Tuning a minibinder against a DUF2017 domain-containing protein

The target, a DUF2017 domain-containing protein from an Actinomycetes bacterium (possibly just one domain of it): MSEPFRRVPEGISIDLPDPLRTWLAEQARAAATDAVQMEHPVHRRLLGPIDPSQDHDDPVTELQRQFGVEGSLGVLIETAHESLLSEVQAEEWIRALQLILAATAARLAITDEETLSRLSEENAEIVTTLQAGISLMIDALDA

The starting 75-residue minibinder: MEDYEGFSEEEKKLIEEILRMFDEIEKRLKKEGASPIQIIDAMARELQKYSGKVYRLPARELLEIAEALLEERKR

Here is the predicted structure of the unmutated complex.
């Protein structure tokens, strides 16, 4: 039946509705744009220090994460409408979806269980869908 | 399960290190009074240093940790 991500000999086939693919690419572009703005909540959520009580991590760590963020989001943007991903591209999608999830959590100001519990049904479904996408892509790569 | 199948020894060492860092982040931030979501966020930021095959197993573990932490914090 419908499998959004399925192992095939050439890599991972993608069966997602075009509106969802467009939406994912838009979210990836927004996350990338917002992440470079140091005062943006998305920046802190994606690239902020691992210890939230500190203002910064060391510069090498910050640069490495920035390159990784830009790389994975770029792969998803460039391949959002492909029917087939290589294994390497599918692995980058996992990271990109996690980044989109984190950017979404920042946009929705999800900081604790109380804010999470107050999400509208629509916003909770977005969070759940992104989490399911990550899990399903991992499953496909392990198949 | 075939968790490490297809990974080099270097990749396996990195994955094990990431999972140890998740544990250390959880212990330290719980001690400091951080919420489960703050702990999950810190783990996610640590994971962002990695990509490719090395990312895959820790990403699944993070989903499982998030589920467990949020269930434990119910009141």
């Amino acid at each position: 039946m419908s499998e959004p991500f399925r192992r095939v000999p050439e890599g991972i086939s993608i069966d997602l509705p075009d509106p969802l693919r467009t939406w994912l690419a838009e979210q990836a572009r927004a996350a990338a744009t917002d992440a470079v703005q140091m005062e943006h909540p998305v920046h802190r959520r994606l690239l902020g220090p691992i210890d939230p009580s500190q203002d910064h991590d060391d510069p090498v760590t910050e640069l490495q994460r920035q390159f990784g963020v830009e790389g994975s989001l770029g792969v998803l943007i460039e391949t959002a409408h492909e029917s087939l991903l290589s294994e390497v591209q599918a692995e980058e999608w996992i990271r990109a979806l996690q980044l989109i999830l984190a950017a979404t959590a920042a946009r929705l100001a999800i900081t604790d269980e109380e804010t999470l519990s107050r999400l509208s049904e629509e916003n909770a479904e977005i969070v759940t869908t992104l989490q399911a996408g990550i899990s399903l892509m991992i499953d496909a790569l392990d198949a | 399960m075939e968790d490490y199948e297809g990974f080099s020894e270097e990749e396996k060492k990195l994955i094990e290190e990431i999972l140890r860092m998740f544990d250390e982040i959880e212990k330290r931030l719980k001690k400091e009074g951080a919420s489960p979501i703050q702990i999950i966020d810190a783990m996610a930021r640590e994971l962002q240093k990695y990509s490719g095959k090395v990312y895959r197993l820790p990403a699944r573990e993070l989903l499982e940790i998030a589920e467990a932490l949020l269930e434990e914090r119910k009141r």

The site is mostly helical. On the target, the R45 to P52 stretch and nearby R65 face the binder's first two helices, and the I110 to D112 loop meets the start of the second. The binder's third helix lies along target E91, I94, R95 and Q131 to D142. None of these binders has been made or tested, so every structure and binding effect here is a prediction.

Each variant is compared with the parent sequence, meaning the best design up to that point. Substitutions are always on the binder.

Where R28N, R45L and Q48S are made, predicted affinity falls sharply, and no reliable pose emerges. In the parent sequence, binder R45 hydrogen bonds to the backbone of target G48 and P49, which a leucine side chain cannot do. Binder Q48 reaches the backbone of target L46, probably too far for serine, while R28 only grazes target I50. Lost backbone recognition is a plausible cause, though the three effects cannot be separated.

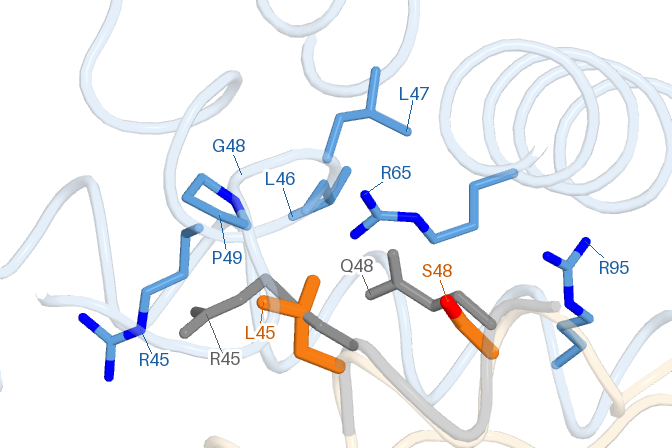
R45L and Q48S laid onto the parent's pose near target L46, G48, P49 and R65, with old side chains gray, new ones orange and target residues blue. Here and below, any dashes link polar atoms that lie close in one sampled model; the description keeps to bonds found in a majority of the models.

A42W and R60F on the binder: predicted binding far down against the parent sequence, with no dependable complex. Binder R60 normally rests on target I138 and pairs with D139. Phenylalanine could offer packing but no charge. Binder A42 sits just within reach of target I50, where tryptophan may be too bulky.

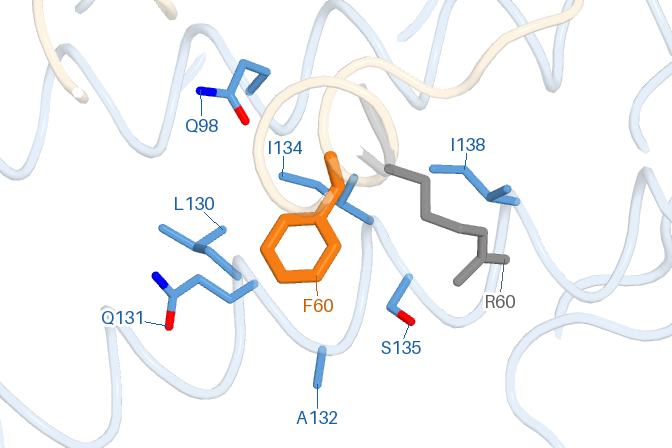
R60F overlaid on the parent's pose, with target Q131, I134, S135 and I138.

The R45E, E46N and Y55M substitutions greatly reduce predicted affinity for the target, leaving the pose unresolved. Glutamate at binder 45 might look attractive beside target R65, but its charged side chain cannot donate hydrogen bonds to backbone carbonyls. The variant also puts a short polar residue against target I50 and removes the ring that lies on target I94 and R95, so any of the three could contribute.

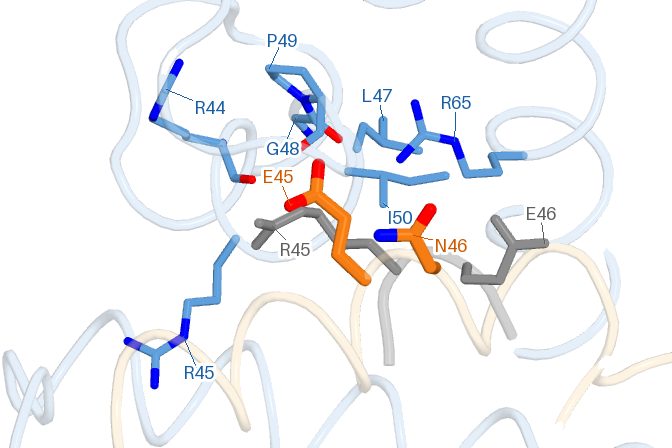
R45E and E46N on the parent's pose, near target G48, P49, I50 and R65.

Flag on I37F with D41Q: a large predicted affinity loss, and no trustworthy pose. Binder I37 nestles against target I110, T111, D112 and L116, where a rigid ring may not fit. Binder D41 forms a salt bridge with target R45 that neutral glutamine cannot keep.

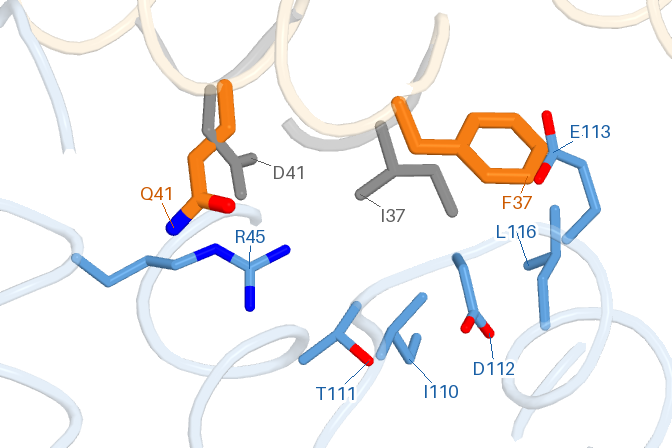
I37F and D41Q superimposed on the parent's pose, beside target R45, I110, T111 and D112.

Bottom line on R45Q with R56I: much poorer predicted binding, without a settled pose. Glutamine can donate hydrogen bonds, but it is shorter than arginine and may miss the target backbone. Isoleucine at binder 56 might still pack near target I94 and L141, yet it forfeits the salt bridges to target E91 and D142.

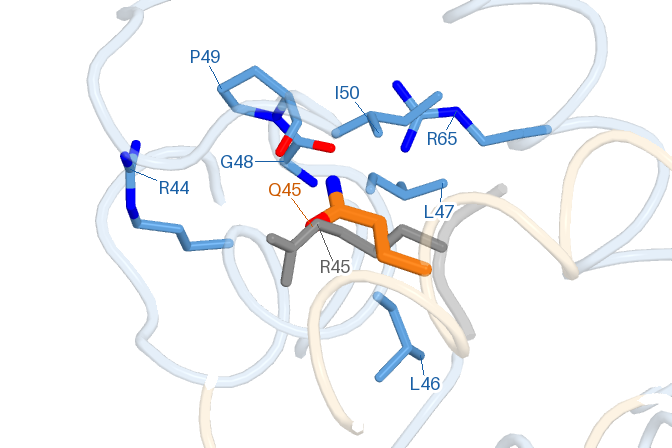
R45Q placed on the parent's pose, near target G48, P49, I50 and R65.

The R45D and Y50S variant is a drop, predicted to bind far worse and with no credible placement. Aspartate has neither arginine's reach nor its hydrogen bond donors. Binder Y50 bonds to target R95 through its main chain, which serine retains, so any cost there may involve the shape of the binder's loop.

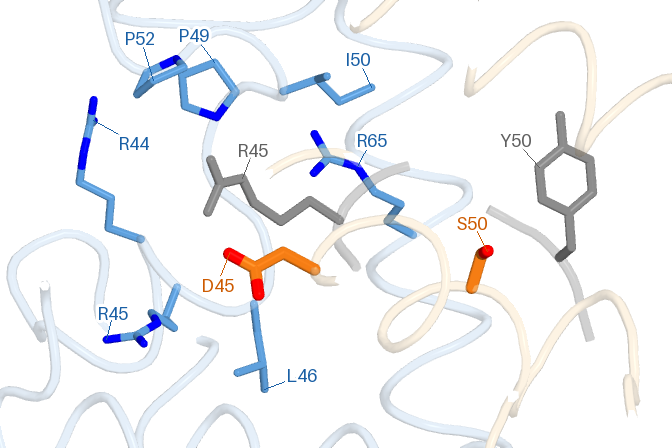
R45D and Y50S laid onto the parent's pose, with target R45, L46, P49 and R65.

Where Y50W and R60E are made, modelled affinity plunges and the binder's position becomes uncertain. Glutamate at binder 60 would face target D139, turning an attraction into a likely repulsion. Tryptophan could keep the main-chain bond to target R95, but its bulk may disturb the loop.

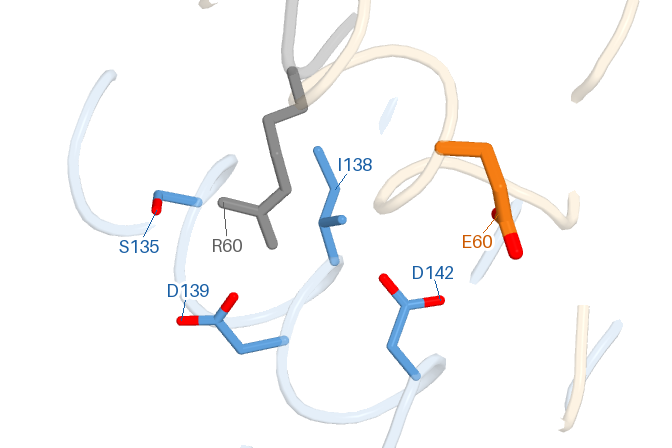
R60E overlaid on the parent's pose, beside target I138, D139 and D142.

E46I and S51P on the binder: predicted binding up against the parent sequence. Binder 46 packs on target I50 before and after, but now offers a hydrocarbon to a hydrocarbon, which probably suits it better than a carboxylate. Binder 51 hardly meets the target either way, though proline may stiffen its loop. Binder R45 also gains contact with target I50 and trades its backbone bond at target G48 for one at target R45. Both substitutions carry forward.

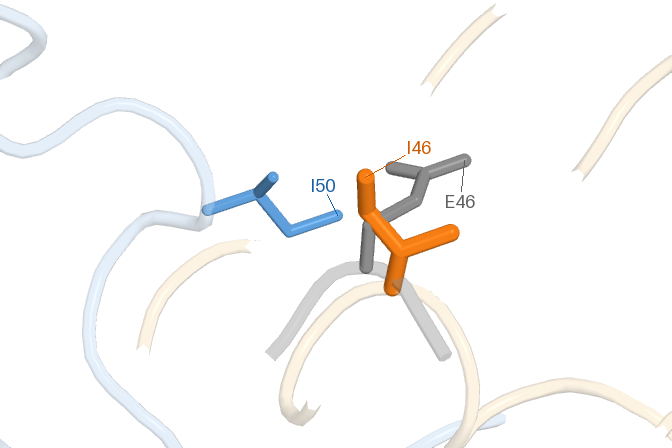
E46I next to target I50.

The L47Y and L69H substitutions strongly reduce computed affinity for the target. Both leucines are marginal contacts, and their replacements touch more: binder Y47 packs on target R95 and binder H69 on target E113. However, binder R45 loses its packing on target L46, and binder Y55 leaves target I94. The new contacts may come at the expense of better ones, or the leucines may support the binder's own fold.

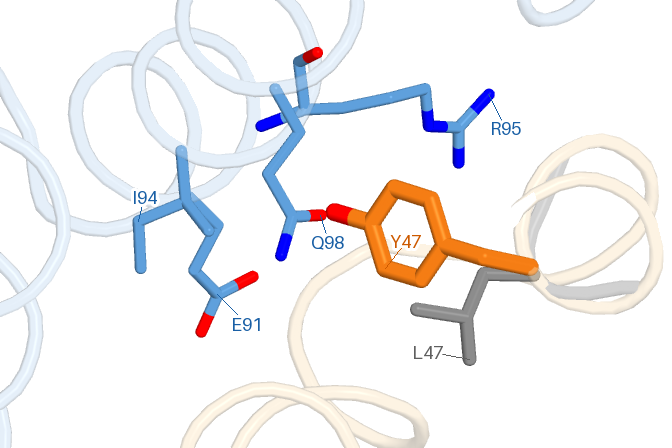
L47Y with target E91, I94, R95 and Q98.

Flag on I37V with K49F: a predicted affinity gain. The smaller valine keeps isoleucine's contacts with target I110, T111 and D112. Binder K49 hydrogen bonds to target T61 and lies along Q64 and R65, whereas F49 gives up that bond and packs on target I50, T61 and R65. Replacing a positive charge beside an arginine with an aromatic ring plausibly helps, although neither substitution is tested alone. Binder L63 and E67 also settle on target Q131, and binder L69 on target L116. Both substitutions join the parent sequence.

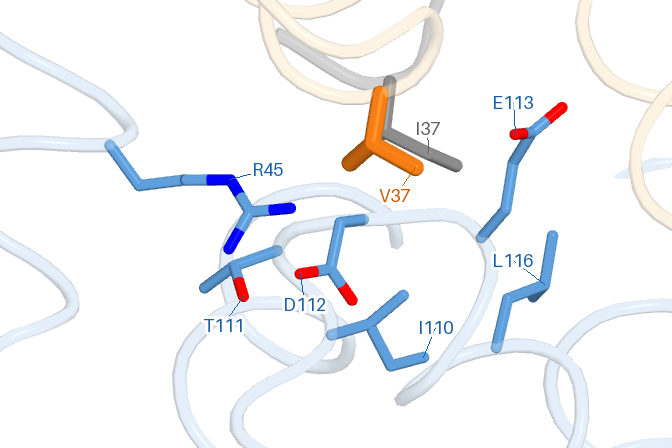
I37V beside target I110, T111, D112 and L116.

Bottom line on P36A with P58L: much poorer binding is predicted. Binder A36 still packs on target E113 and adds a main-chain hydrogen bond to it, while binder 58 has no lasting target contact in either form. Elsewhere, binder R73 gains a salt bridge to target E113, but binder F49 loses target T61 and binder L63 loses target Q131 and I134. The local contacts do not explain so large a loss. Removing the proline at 58 may shift the third helix.

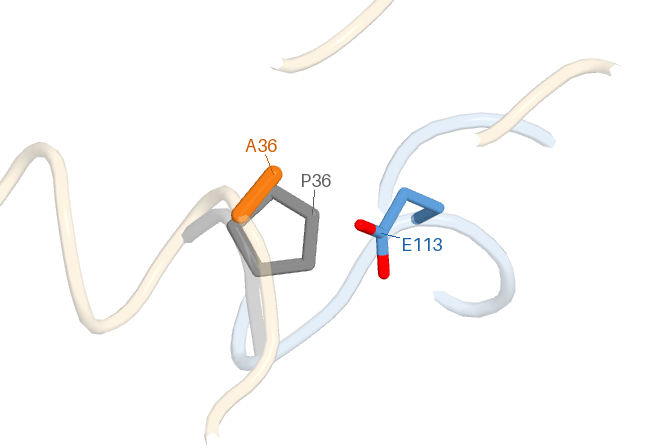
P36A next to target E113.

The P51V, R60V and L69F variant is one to discard, with far weaker predicted binding and no convincing pose. Valine at binder 60 cannot pair with target D139, a shortcoming it shares with the phenylalanine and glutamate tried there. The variant also removes the loop proline and enlarges the side chain resting on target L116, so the cause is unclear.

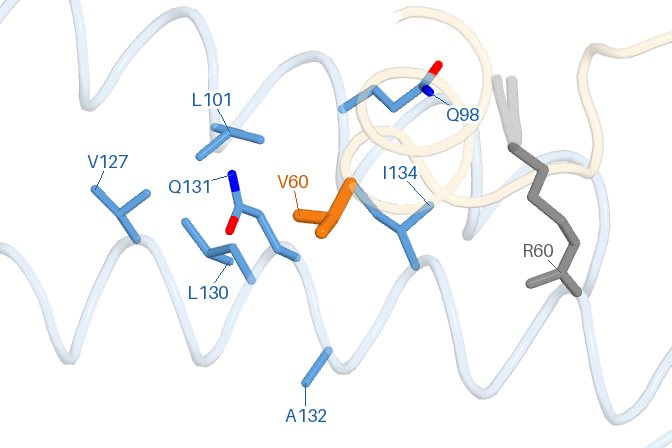
R60V superimposed on the parent's pose, with target V127, L130, Q131 and I134.

Where R28L and R73M are made, expected affinity drops steeply, and the complex cannot be modelled with confidence. In the current parent sequence, binder R28 forms a salt bridge with target D51 and binder R73 lies on target L116 and S117. Leucine cannot make that bridge. Methionine could mimic arginine's stem, but loses the positive charge in an acidic neighborhood of the target.

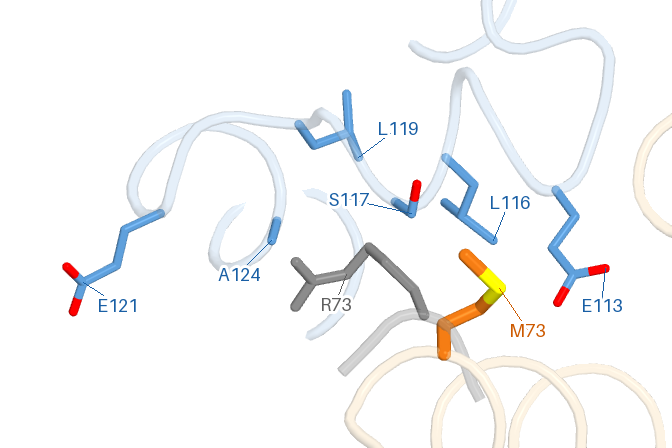
R73M near target E113, L116, S117 and E121.

M21E, P36A and A44R on the binder: predicted binding rises above the parent sequence. Binder A44 makes no stable contact, whereas arginine there reaches the backbone of target R45 and packs on target Q98 and A102. Next door, binder R45 gains a bond to the backbone of target R44 and no longer sits close to target R65. Binder 21 stays off the interface, and A36 only brushes target E113. A44R is the likeliest contributor, though it is not isolated. P36A is evidently tolerated here, which points suspicion at P58L in the earlier pairing. All three carry forward.

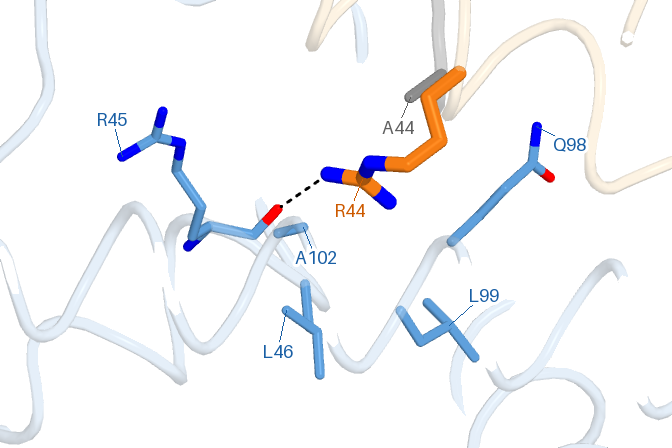
A44R with target R45, Q98, L99 and A102.

The I25M and L69D substitutions markedly reduce predicted affinity for the target. Methionine at binder 25 extends a glancing contact into packing on target I50 and D51. Aspartate at binder 69, however, gives up target L116 and puts a negative charge near target E113, an apparently poor trade. Binder R45 also loses its bonds to the backbone of target R44 and R45.

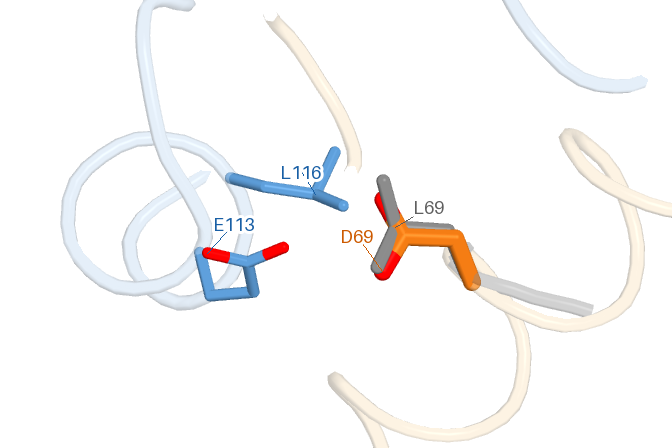
L69D near target E113 and L116.

Flag on E32H with G52W: a predicted affinity loss, though a more moderate one. Histidine removes the like-charge pairing of binder E32 with target D51 but makes no persistent contact itself. Tryptophan at binder 52 packs on target E91, and binder R56 loses both its packing and its salt bridge there. The ring may be displacing a more useful partner.

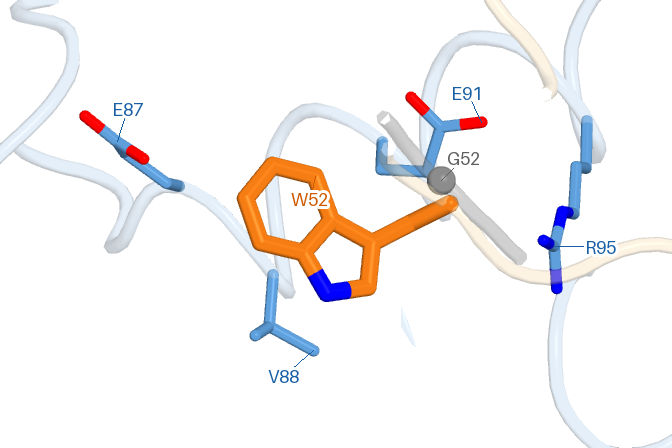
G52W among target E87, V88, E91 and R95.

Bottom line on R44L, K53Y and R73Y: far poorer modelled binding. Leucine at binder 44 still touches target Q98 but loses A102 and the bond to the backbone of target R45. Binder R45 loses its bond to target R44 and is again close to target R65. Tyrosine at binder 73 swaps target L116 and S117 for E113, while binder 53 only skims target E91 as either residue. This fits a useful role for binder R44, although three positive charges disappear at once.

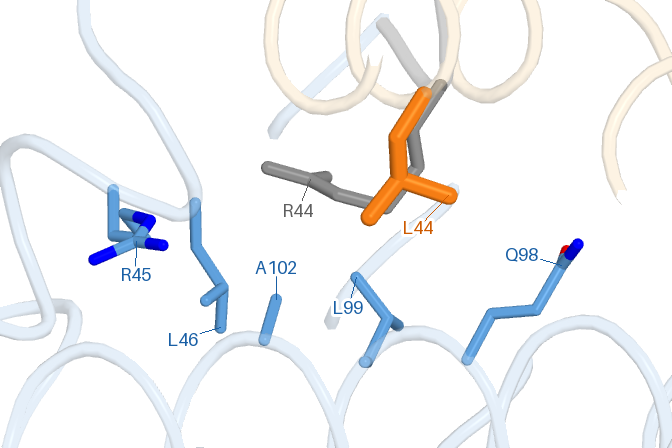
R44L with target R45, Q98, L99 and A102.

The best design overall carries M21E, P36A, I37V, A44R, E46I, K49F and S51P. It has a confidently modelled interface and is predicted to bind far better than the start.

Its sequence: MEDYEGFSEEEKKLIEEILREFDEIEKRLKKEGASAVQIIDAMRRILQFYPGKVYRLPARELLEIAEALLEERKR

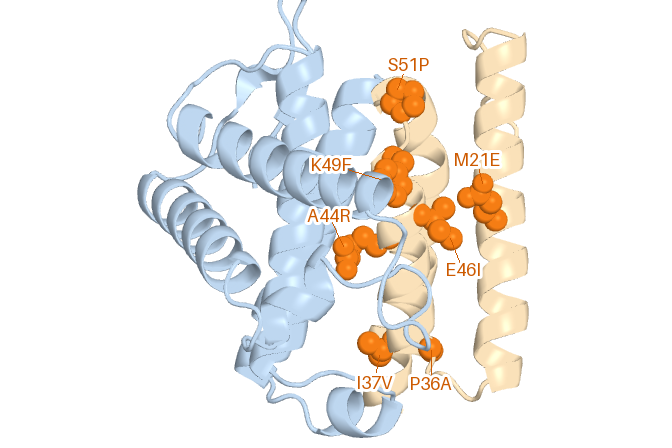
The final complex, with the target pale blue, the binder pale orange and side chains that differ from the start as orange spheres.

The predictions favor long hydrogen bond donors at binder 44 and 45, with arginine at both reading the target backbone from R44 to P49. They also favor complementary charges: binder R28 for target D51, binder D41 for target R45, binder R56 for target E87, E91 and D142, and binder R60 for target D139 and D142.

For packing, they favor isoleucine at binder 46 against target I50, an aromatic at binder 49 beside target R65, and a compact branched residue at binder 37 against the target's I110 to D112 loop. Binder Y55 stays on target I94, R95 and Q98, binder L63 on target I134, and binder L69 and R73 on target L116.

They disfavor replacing those arginines, placing acids near target D139 or E113, adding bulk at binder 37, 42, 47 or 52, and removing binder P51 or P58. Since every variant combines substitutions, each of these preferences is an inference about a position that was never changed alone.